# Shaping a minibinder against a perlucin-like protein

The starting design was a 64-residue minibinder that laid two helices, joined by a loop, against a perlucin-like protein from Veneridae (the target sequence may be one domain of it).

Target: MNRLACIIFQLIGLTYCTDCPDGWFAFEGSCYLIGSHAMHFTEAESYCRQHGGNLVHVETRTEDLFLKGFIHTHLAGKDYWIGMTDETIEGVWRWYGTGTNVRFTDWAPTEPQDNGHGEDCAVFHHPNYQWADVPCASNRIPFCEKKVGGGELVSVIG

Starting binder: QELSDEEKYQFSQLEYQLFQLMFKAFMKQLEENGGDDMSDEDVLKEFDIFQEEHEDDFEEALAQ

Structure prediction before any mutation:
């Protein structure tokens, strides 16, 4: 099925079309997928890549609010991996895979913590789904993202 | 009985679309009303209320 999913905001006259595969849900030019079970961080990244994406990179407050709101509404009670680690330099968090600097964060109060030695990875942490650091070898659910060229914006505007 | 992955996604696709539509409408309303300085917690509480008040209307719109 090769169709644009279109959502119409009647109050503002906008048409929003997304082109996400079945099982993914859309927000602002990205598609998101929730993994089926908890796994280690690197397994979670592999899971997302096998599905054509990567663990989520949260770049704006609006994206963060959307994702936290979605988890709160539909997925409450568990933690979800964010694609962010400080493996290379302790205390310096970078997006996994690209290594780019993290510019936006939403750490819970007192996070990140120096709770132990070894690798630290980030999660959306229940119940507020602000971010926390946890051992990368712990088991959390993958939260995948891929950026798709959303279907061409169809200009039906005269 | 556990649902297959495909059945889970089909069952929830309308909910995903509904959530996205409501979130976008809510955020636009929030920006127009000067709510950019609210805490995330307060924003999400207001969004819960917005969802309860408007879900039926948005579901009807999507079914068309």
């Amino acid at each position: 099925m090769n169709r644009l999913a279109c959502i119409i905001f009647q109050l503002i006259g906008l048409t929003y079309c997304t082109d996400c595969p079945d099982g993914w849900f859309a927000f602002e030019g990205s598609c998101y997928l929730i993994g089926s079970h908890a796994m280690h961080f690197t397994e979670a990244e592999s899971y997302c890549r096998q599905h054509g994406g990567n663990l989520v990179h949260v770049e704006t407050r609006t994206e963060d609010l959307f994702l936290k709101g979605f988890i709160h509404t539909h997925l409450a009670g568990k933690d979800y991996w964010i694609g962010m680690t400080d493996e290379t330099i302790e205390g310096v968090w970078r997006w996994y895979g690209t290594g780019t600097n993290v510019r936006f964060t939403d750490w819970a109060p007192t996070e990140p913590q120096d709770n132990g030695h070894g690798e630290d990875c980030a999660v959306f942490h229940h119940p507020n789904y602000q971010w926390a650091d946890v051992p990368c070898a712990s088991n959390r659910i993958p939260f995948c993202e891929k950026k798709v060229g959303g279907g061409e914006l169809v200009s039906v505007i005269g | 009985q556990e649902l297959s992955d495909e059945e889970k996604y089909q069952f929830s696709q309308l909910e995903y679309q509904l959530f996205q539509l409501m979130f976008k409408a809510f955020m636009k309303q929030l920006e127009e009303n000067g709510g950019d300085d609210m805490s995330d917690e307060d924003v999400l509480k207001e969004f819960d209320i917005f969802q309860e008040e408007h879900e039926d209307d948005f579901e009807e719109a999507l079914a068309q």

In the binder's first helix, Tyr16, Phe19 and Phe23 covered a hydrophobic patch formed by target Phe25, Phe27, Leu65, Phe66 and Phe70. The loop hydrogen-bonded to target Arg61 through its backbone, and the second helix lay against target Leu65 and Lys68.

All structures and binding effects here were computed rather than measured, and they may be mistaken. Each step mutated the incumbent, the best design so far.

## 1. Y16W, D40W, V43E

Binder Tyr16 rested on target Phe25 and Phe70. Binder Asp40 formed salt bridges with target Arg61 and Lys68 and, like binder Val43, touched target Leu65. The three mutations were computed to be unfavorable.

The binder shifted. Its Trp16 added contacts with target Phe66 and the Ala26 backbone, its Trp40 lay on target Lys68 and Gln130, and its Glu43 paired with target Arg61. These gains may not have repaid the loss of the original salt bridges and packing on Leu65.

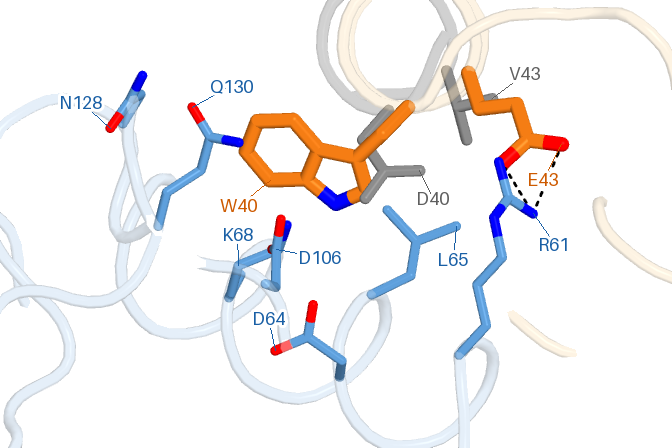
D40W and V43E near target Arg61, Leu65 and Lys68, with old side chains gray, new ones orange and target residues blue. Here and below, any dashes link polar atoms that lie close in one sampled model; only those that persist from model to model count as bonds in the text.

## 2. E15D, D36A, V43S

On the binder, Glu15 grazed target His74, the Asp36 backbone bonded to target Arg61, and Val43 met target Leu65. By the model, this variant was far less likely to bind.

It could not be placed reliably on the target. A small, polar serine is plausibly a poor partner for leucine, although either other mutation could have contributed.

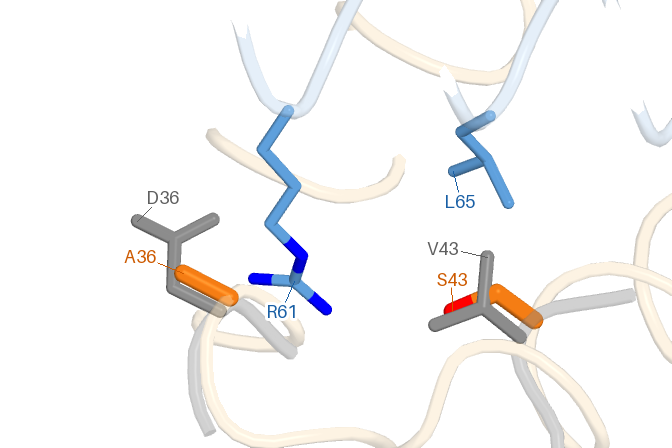
V43S and D36A with target Arg61 and Leu65.

## 3. Y9L, L21Y, F23Y, V43A

Binder Tyr9 brushed target Ile34, and binder Leu21 touched target Ile7. Binder Phe23 sat among target Phe27, Leu65 and Phe66, with binder Val43 also against Leu65. The computed effect was strongly unfavorable.

No dependable arrangement emerged. Tyrosine may have brought an unsatisfied hydroxyl into a nonpolar site, while alanine would have offered Leu65 less surface.

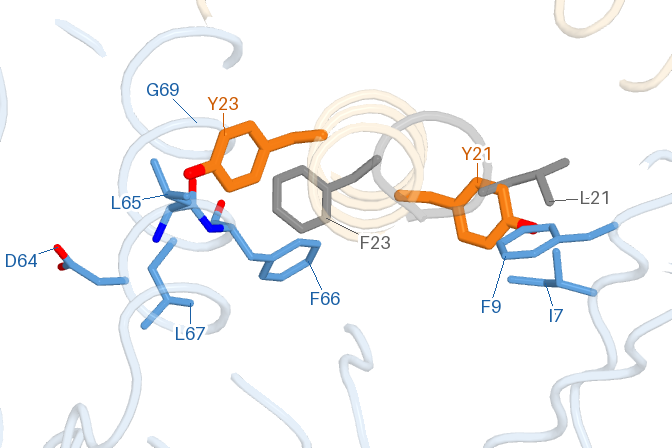
F23Y and L21Y, laid onto the earlier design's pose, with target Ile7, Leu65 and Phe66.

## 4. Q17S, M38F, L44E

Binder Gln17 lay against target Ile7, the binder's Met38 backbone bonded to target Arg61, and binder Leu44 covered target Leu65 and Lys68. Binding became much less likely in the model.

The complex was too uncertain to read contacts from. One possible cost was putting a charged glutamate where leucine had shielded a hydrophobic side chain.

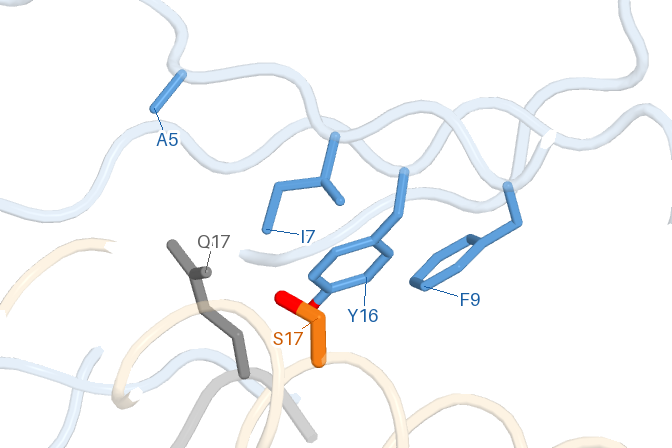
Q17S with target Ile7, Phe9 and Tyr16.

## 5. V43I, Q51R, E60A

In the binder's second helix, Val43 contacted target Leu65, Gln51 skimmed target Thr73, and Glu60 had no regular partner. This set was computed to be favorable, and it became the incumbent.

Binder Ile43 stayed on Leu65, Arg51 hydrogen-bonded to Thr73, and Ala60 remained out of contact. A slightly larger branched side chain and a longer hydrogen-bond donor could each have helped, but their effects were not separated.

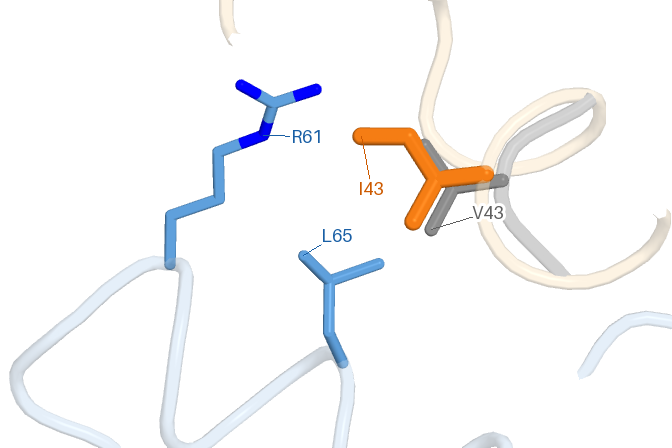
V43I beside target Arg61 and Leu65.

## 6. Y16P, Q20L, F23A, R51M

Binder Tyr16 and Phe23 occupied the target's aromatic patch, binder Gln20 touched target Tyr16 and Ala26, and binder Arg51 bonded to target Thr73. The model judged the mutant far less likely to bind.

Its position on the target was unresolved. Proline disrupts helices, and removing both aromatic rings probably stripped away much of the buried surface.

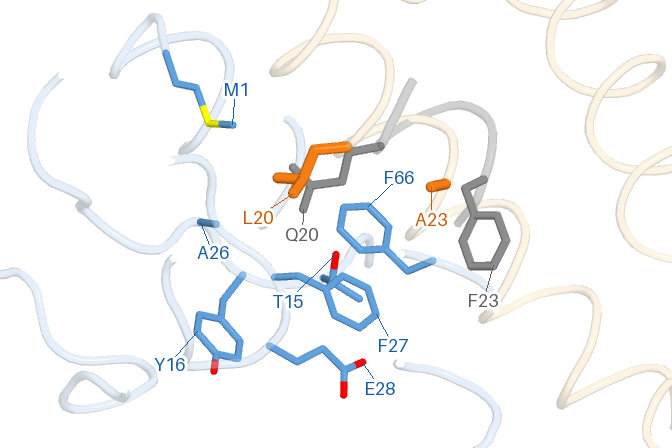
Q20L and F23A with target Tyr16, Ala26, Phe27 and Phe66.

## 7. F19H, K24N, M38W, R51K

Binder Phe19 lay across target Phe66, Gly69, Phe70 and Thr73, and binder Lys24 touched target Tyr16. The binder's Met38 backbone and Arg51 bonded to target Arg61 and Thr73, respectively. The computed effect was about neutral, so the incumbent stayed.

Binder His19 kept most of the packing and hydrogen-bonded to target His74, suggesting that another flat ring could serve here. Binder Trp38 and Lys51 preserved the earlier hydrogen bonds, while Asn24 only grazed target Phe27.

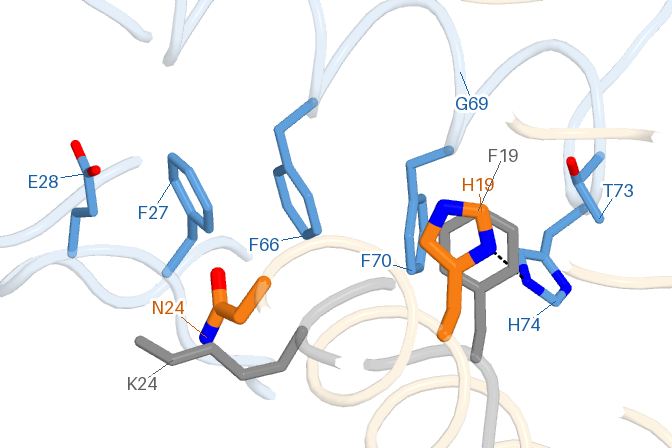
F19H and K24N with target Phe27, Phe66, Phe70 and His74.

## 8. K8R, S12K, D37G

Binder Lys8, Ser12 and Asp37 all lacked a lasting contact with the target. The resulting design was more likely to bind, by the model, and took over as incumbent.

The new residues made no consistent contacts either. Binder Gln20 even left target Ala26, and binder Asp36 lost its backbone bond to target Arg61. The contacts did not explain the gain, which might reflect altered charge or loop flexibility.

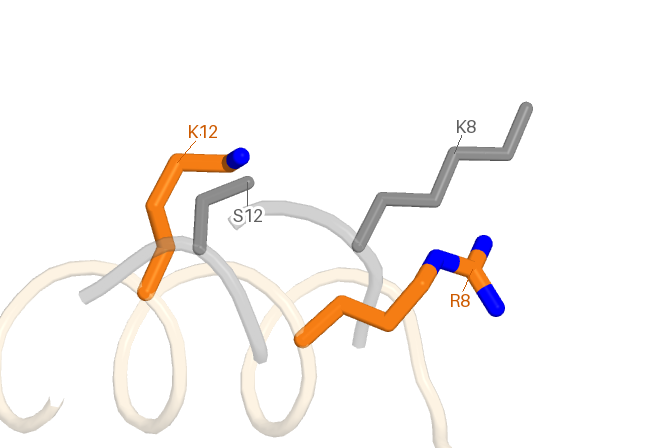
K8R and S12K, with no target residue close enough to be drawn.

## 9. Y16F, L21Y, D40E

Binder Tyr16 now touched target His74 as well as Phe25 and Phe70, and binder Leu21 met target Tyr16. Binder Asp40 bridged target Arg61 and Lys68, close to the target's acidic Asp64 and Asp106. These mutations were computed to be highly unfavorable.

No trustworthy complex resulted. Glutamate's extra reach may have misplaced the charge in this mixed cluster, but the lost hydroxyl at 16 or the added bulk at 21 could also have mattered.

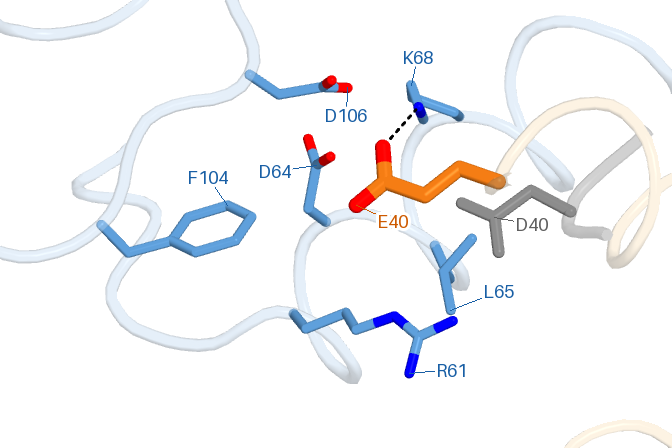
D40E among target Arg61, Asp64, Lys68 and Asp106.

## 10. L14A, F23Q, F58Y

Binder Leu14 and Phe58 had no stable target partners, whereas binder Phe23 nestled against target Phe27, Leu65 and Phe66. The modelled likelihood of binding fell sharply.

The binder found no well-defined seat. Of the three positions, only 23 had engaged the target, so replacing its ring with a polar amide was the likeliest cause.

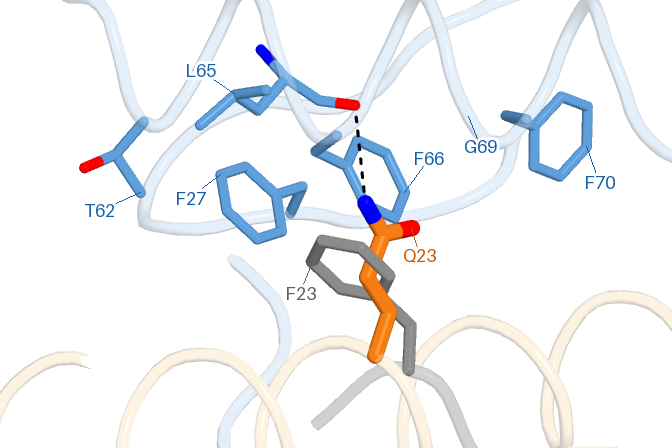
F23Q with target Phe27, Leu65 and Phe66.

## 11. Q13L, F19G, A25V

Binder Gln13 brushed target Gly23 and Trp24, and binder Ala25 had no settled contact. Binder Phe19 spanned target Phe66, Gly69, Phe70, Thr73 and His74. The outcome was computed to be very unfavorable.

Binder Gly19 lost all of that packing. Binder Leu13 barely reached Trp24, while binder Val25 and Leu21 picked up target Ile12 and Phe9, respectively. Unlike histidine, glycine supplied no ring, and it may also have loosened the helix.

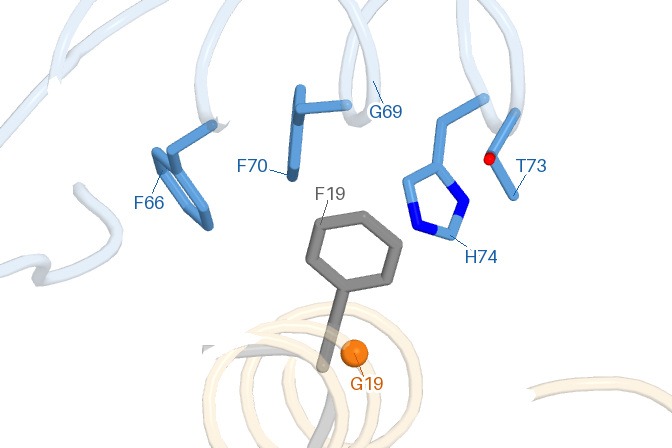
F19G opposite target Phe66, Gly69, Phe70, Thr73 and His74.

## 12. Y9R, L14F, Q17R

Binder Tyr9 leaned on target Asp22 and bonded to the target's Gly23 backbone. Binder Leu14 had no regular contact, and binder Gln17 skimmed target Thr18. By the model, binding was about as likely as before, and the incumbent was retained.

In a shifted pose, binder Arg9 formed a salt bridge with Asp22, while Phe14 and Arg17 found no steady partners. One polar interaction seemed simply to have replaced another.

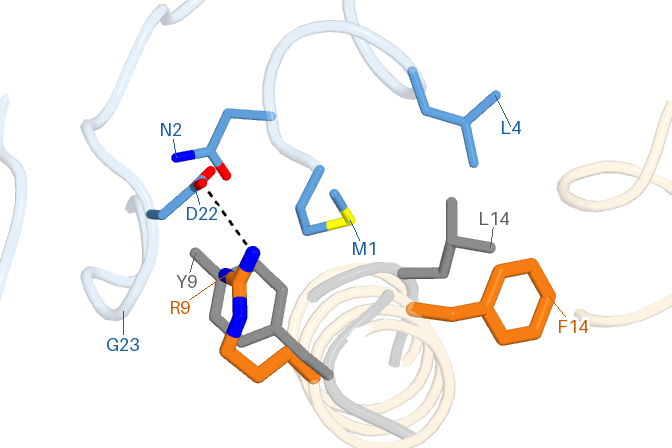
Y9R and L14F with target Leu4, Asp22 and Gly23.

## 13. Y16W, S39D, D40H

Binder Tyr16 covered target Phe25, Phe70 and His74. Binder Ser39 grazed target Arg61, and binder Asp40 paired with both Arg61 and Lys68. This combination was much less likely to bind, according to the model.

The pose moved. Binder Trp16 spread onto target Tyr32 and Phe66, Asp39 made no lasting contact, and His40 hydrogen-bonded to target Lys68 and Asp106. As in step 1, tryptophan at 16 accompanied the loss of the Asp40 salt bridges, so either could have been responsible.

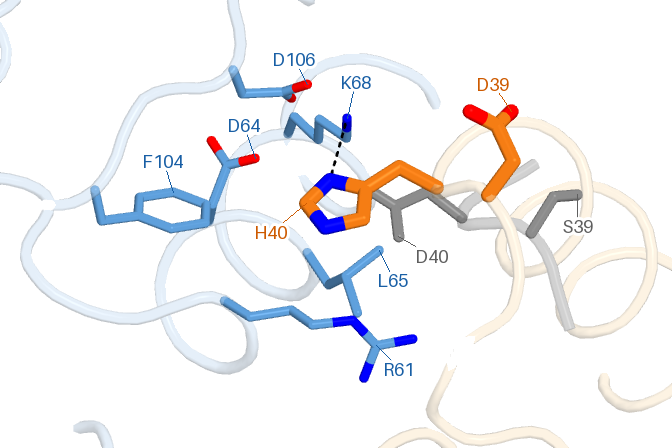
D40H and S39D near target Arg61, Lys68 and Asp106.

## 14. F23L, R51E, F58Q

Binder Phe23 filled its site beside target Phe27, Leu65 and Phe66, binder Arg51 bonded to target Thr73, and binder Phe58 had no fixed target partner. The calculation came out strongly unfavorable.

The binder could not be positioned with confidence. Hydrophobicity alone may have been insufficient at 23, although reversing the charge at 51 or disturbing the binder's fold at 58 could also explain the result.

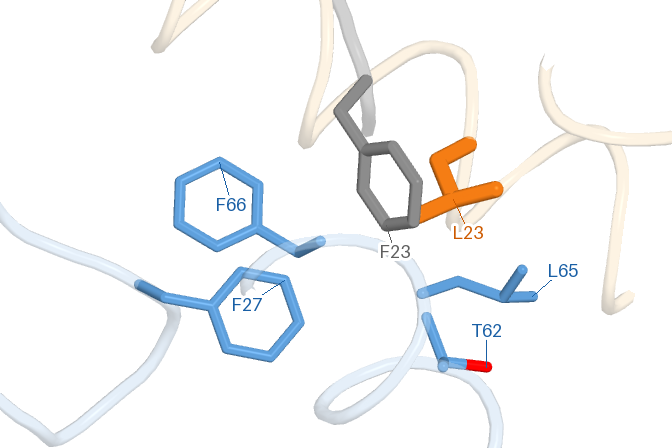
F23L with target Phe27, Thr62, Leu65 and Phe66.

## 15. L14F, Q20R, E31R, E41Q

Binder Gln20 now lay on target Phe27 and Phe66, while binder Leu14, Glu31 and Glu41 had no persistent contacts. The model found this variant more likely to bind, making it the incumbent.

Binder Phe14 packed against target Phe9 and Leu14, Arg20 rested on target Ala26, Arg31 hydrogen-bonded to target Thr62, and Gln41 brushed target Asn128 and Gln130. Binder Asp36 regained its bond to target Arg61, though binder Tyr9 left target Asp22. A broader interface probably helped, but Phe14 had found no partner in step 12, so its contribution seemed to depend on context.

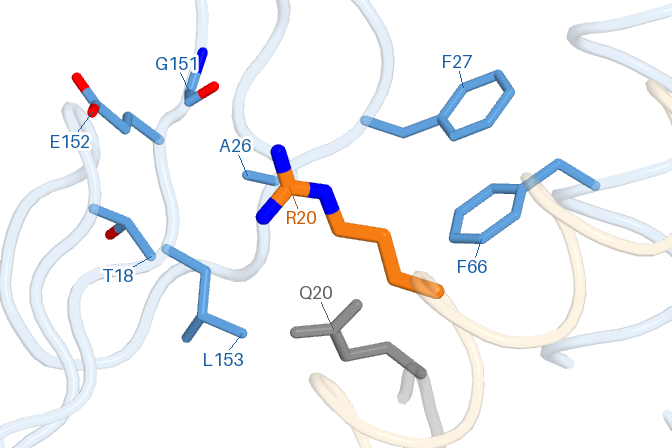
Q20R with target Thr18, Ala26, Phe27 and Phe66.

## 16. F11I, E15D, R20K, I43L

Binder Phe11 touched target Leu11, and binder Glu15 grazed target His74. Binder Arg20 and Ile43 met target Ala26 and Leu65, respectively. Together the mutations were computed to be markedly unfavorable.

The binder shifted, and its Ile11 lost contact. Its Asp15 and Leu43 kept the same partners, while Lys20 moved onto target Phe27 and Phe66. Elsewhere, binder Tyr16 left target His74, and binder Arg31 left target Thr62. Individually conservative changes had apparently combined to disturb the fit.

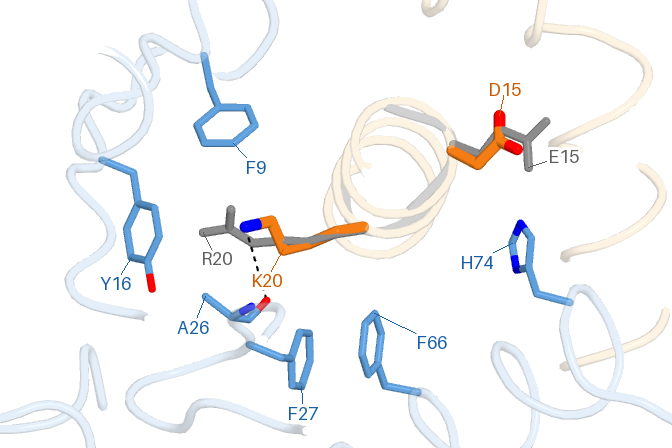
R20K and E15D, with the old binder laid onto the new pose, near target Ala26, Phe27, Phe66 and His74.

## What the target wanted

The best design came from step 15 and carried the mutations of steps 5, 8 and 15. By the model, it was far more likely to bind than the start, with a confidently predicted interface.

Final binder: QELSDEERYQFKQFEYQLFRLMFKAFMKQLRENGGDGMSDQDILKEFDIFREEHEDDFEAALAQ

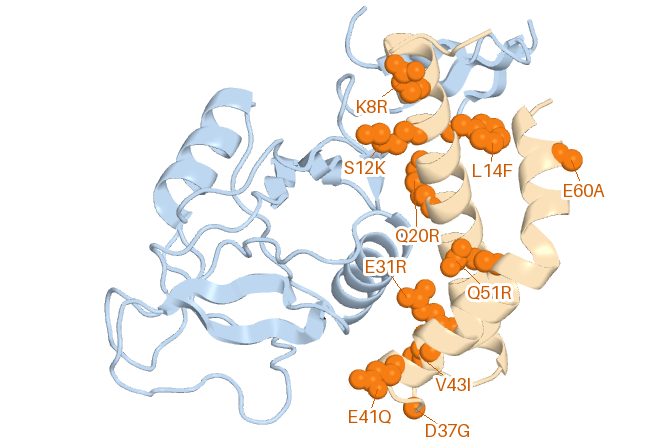
The final complex, with the target pale blue, the binder pale orange and side chains that differ from the start as orange spheres.

Because mutations always came in groups, preferences at single positions remained inferences. The predictions favored an aromatic core on the binder's first helix: Tyr16 against target Phe25 and Phe70, a flat ring at 19 (phenylalanine or possibly histidine) over target Phe66 and Phe70, and Phe23 among target Phe27, Leu65 and Phe66.

On the second helix, they favored the short, acidic Asp40 between target Arg61 and Lys68, with hydrophobic Ile43 and Leu44 on target Leu65. Around this core, the best design used binder Phe11 and Phe14 for further nonpolar packing, Arg20 and Arg31 to reach target Ala26 and Thr62, and its loop backbone to hold target Arg61.

The predictions argued against glycine at binder position 19, small or polar side chains at 43, and a charge at 44. Above all, they favored leaving binder Tyr16, Phe23 and Asp40 alone, since every variant that replaced one of them fared worse, even with a close chemical relative.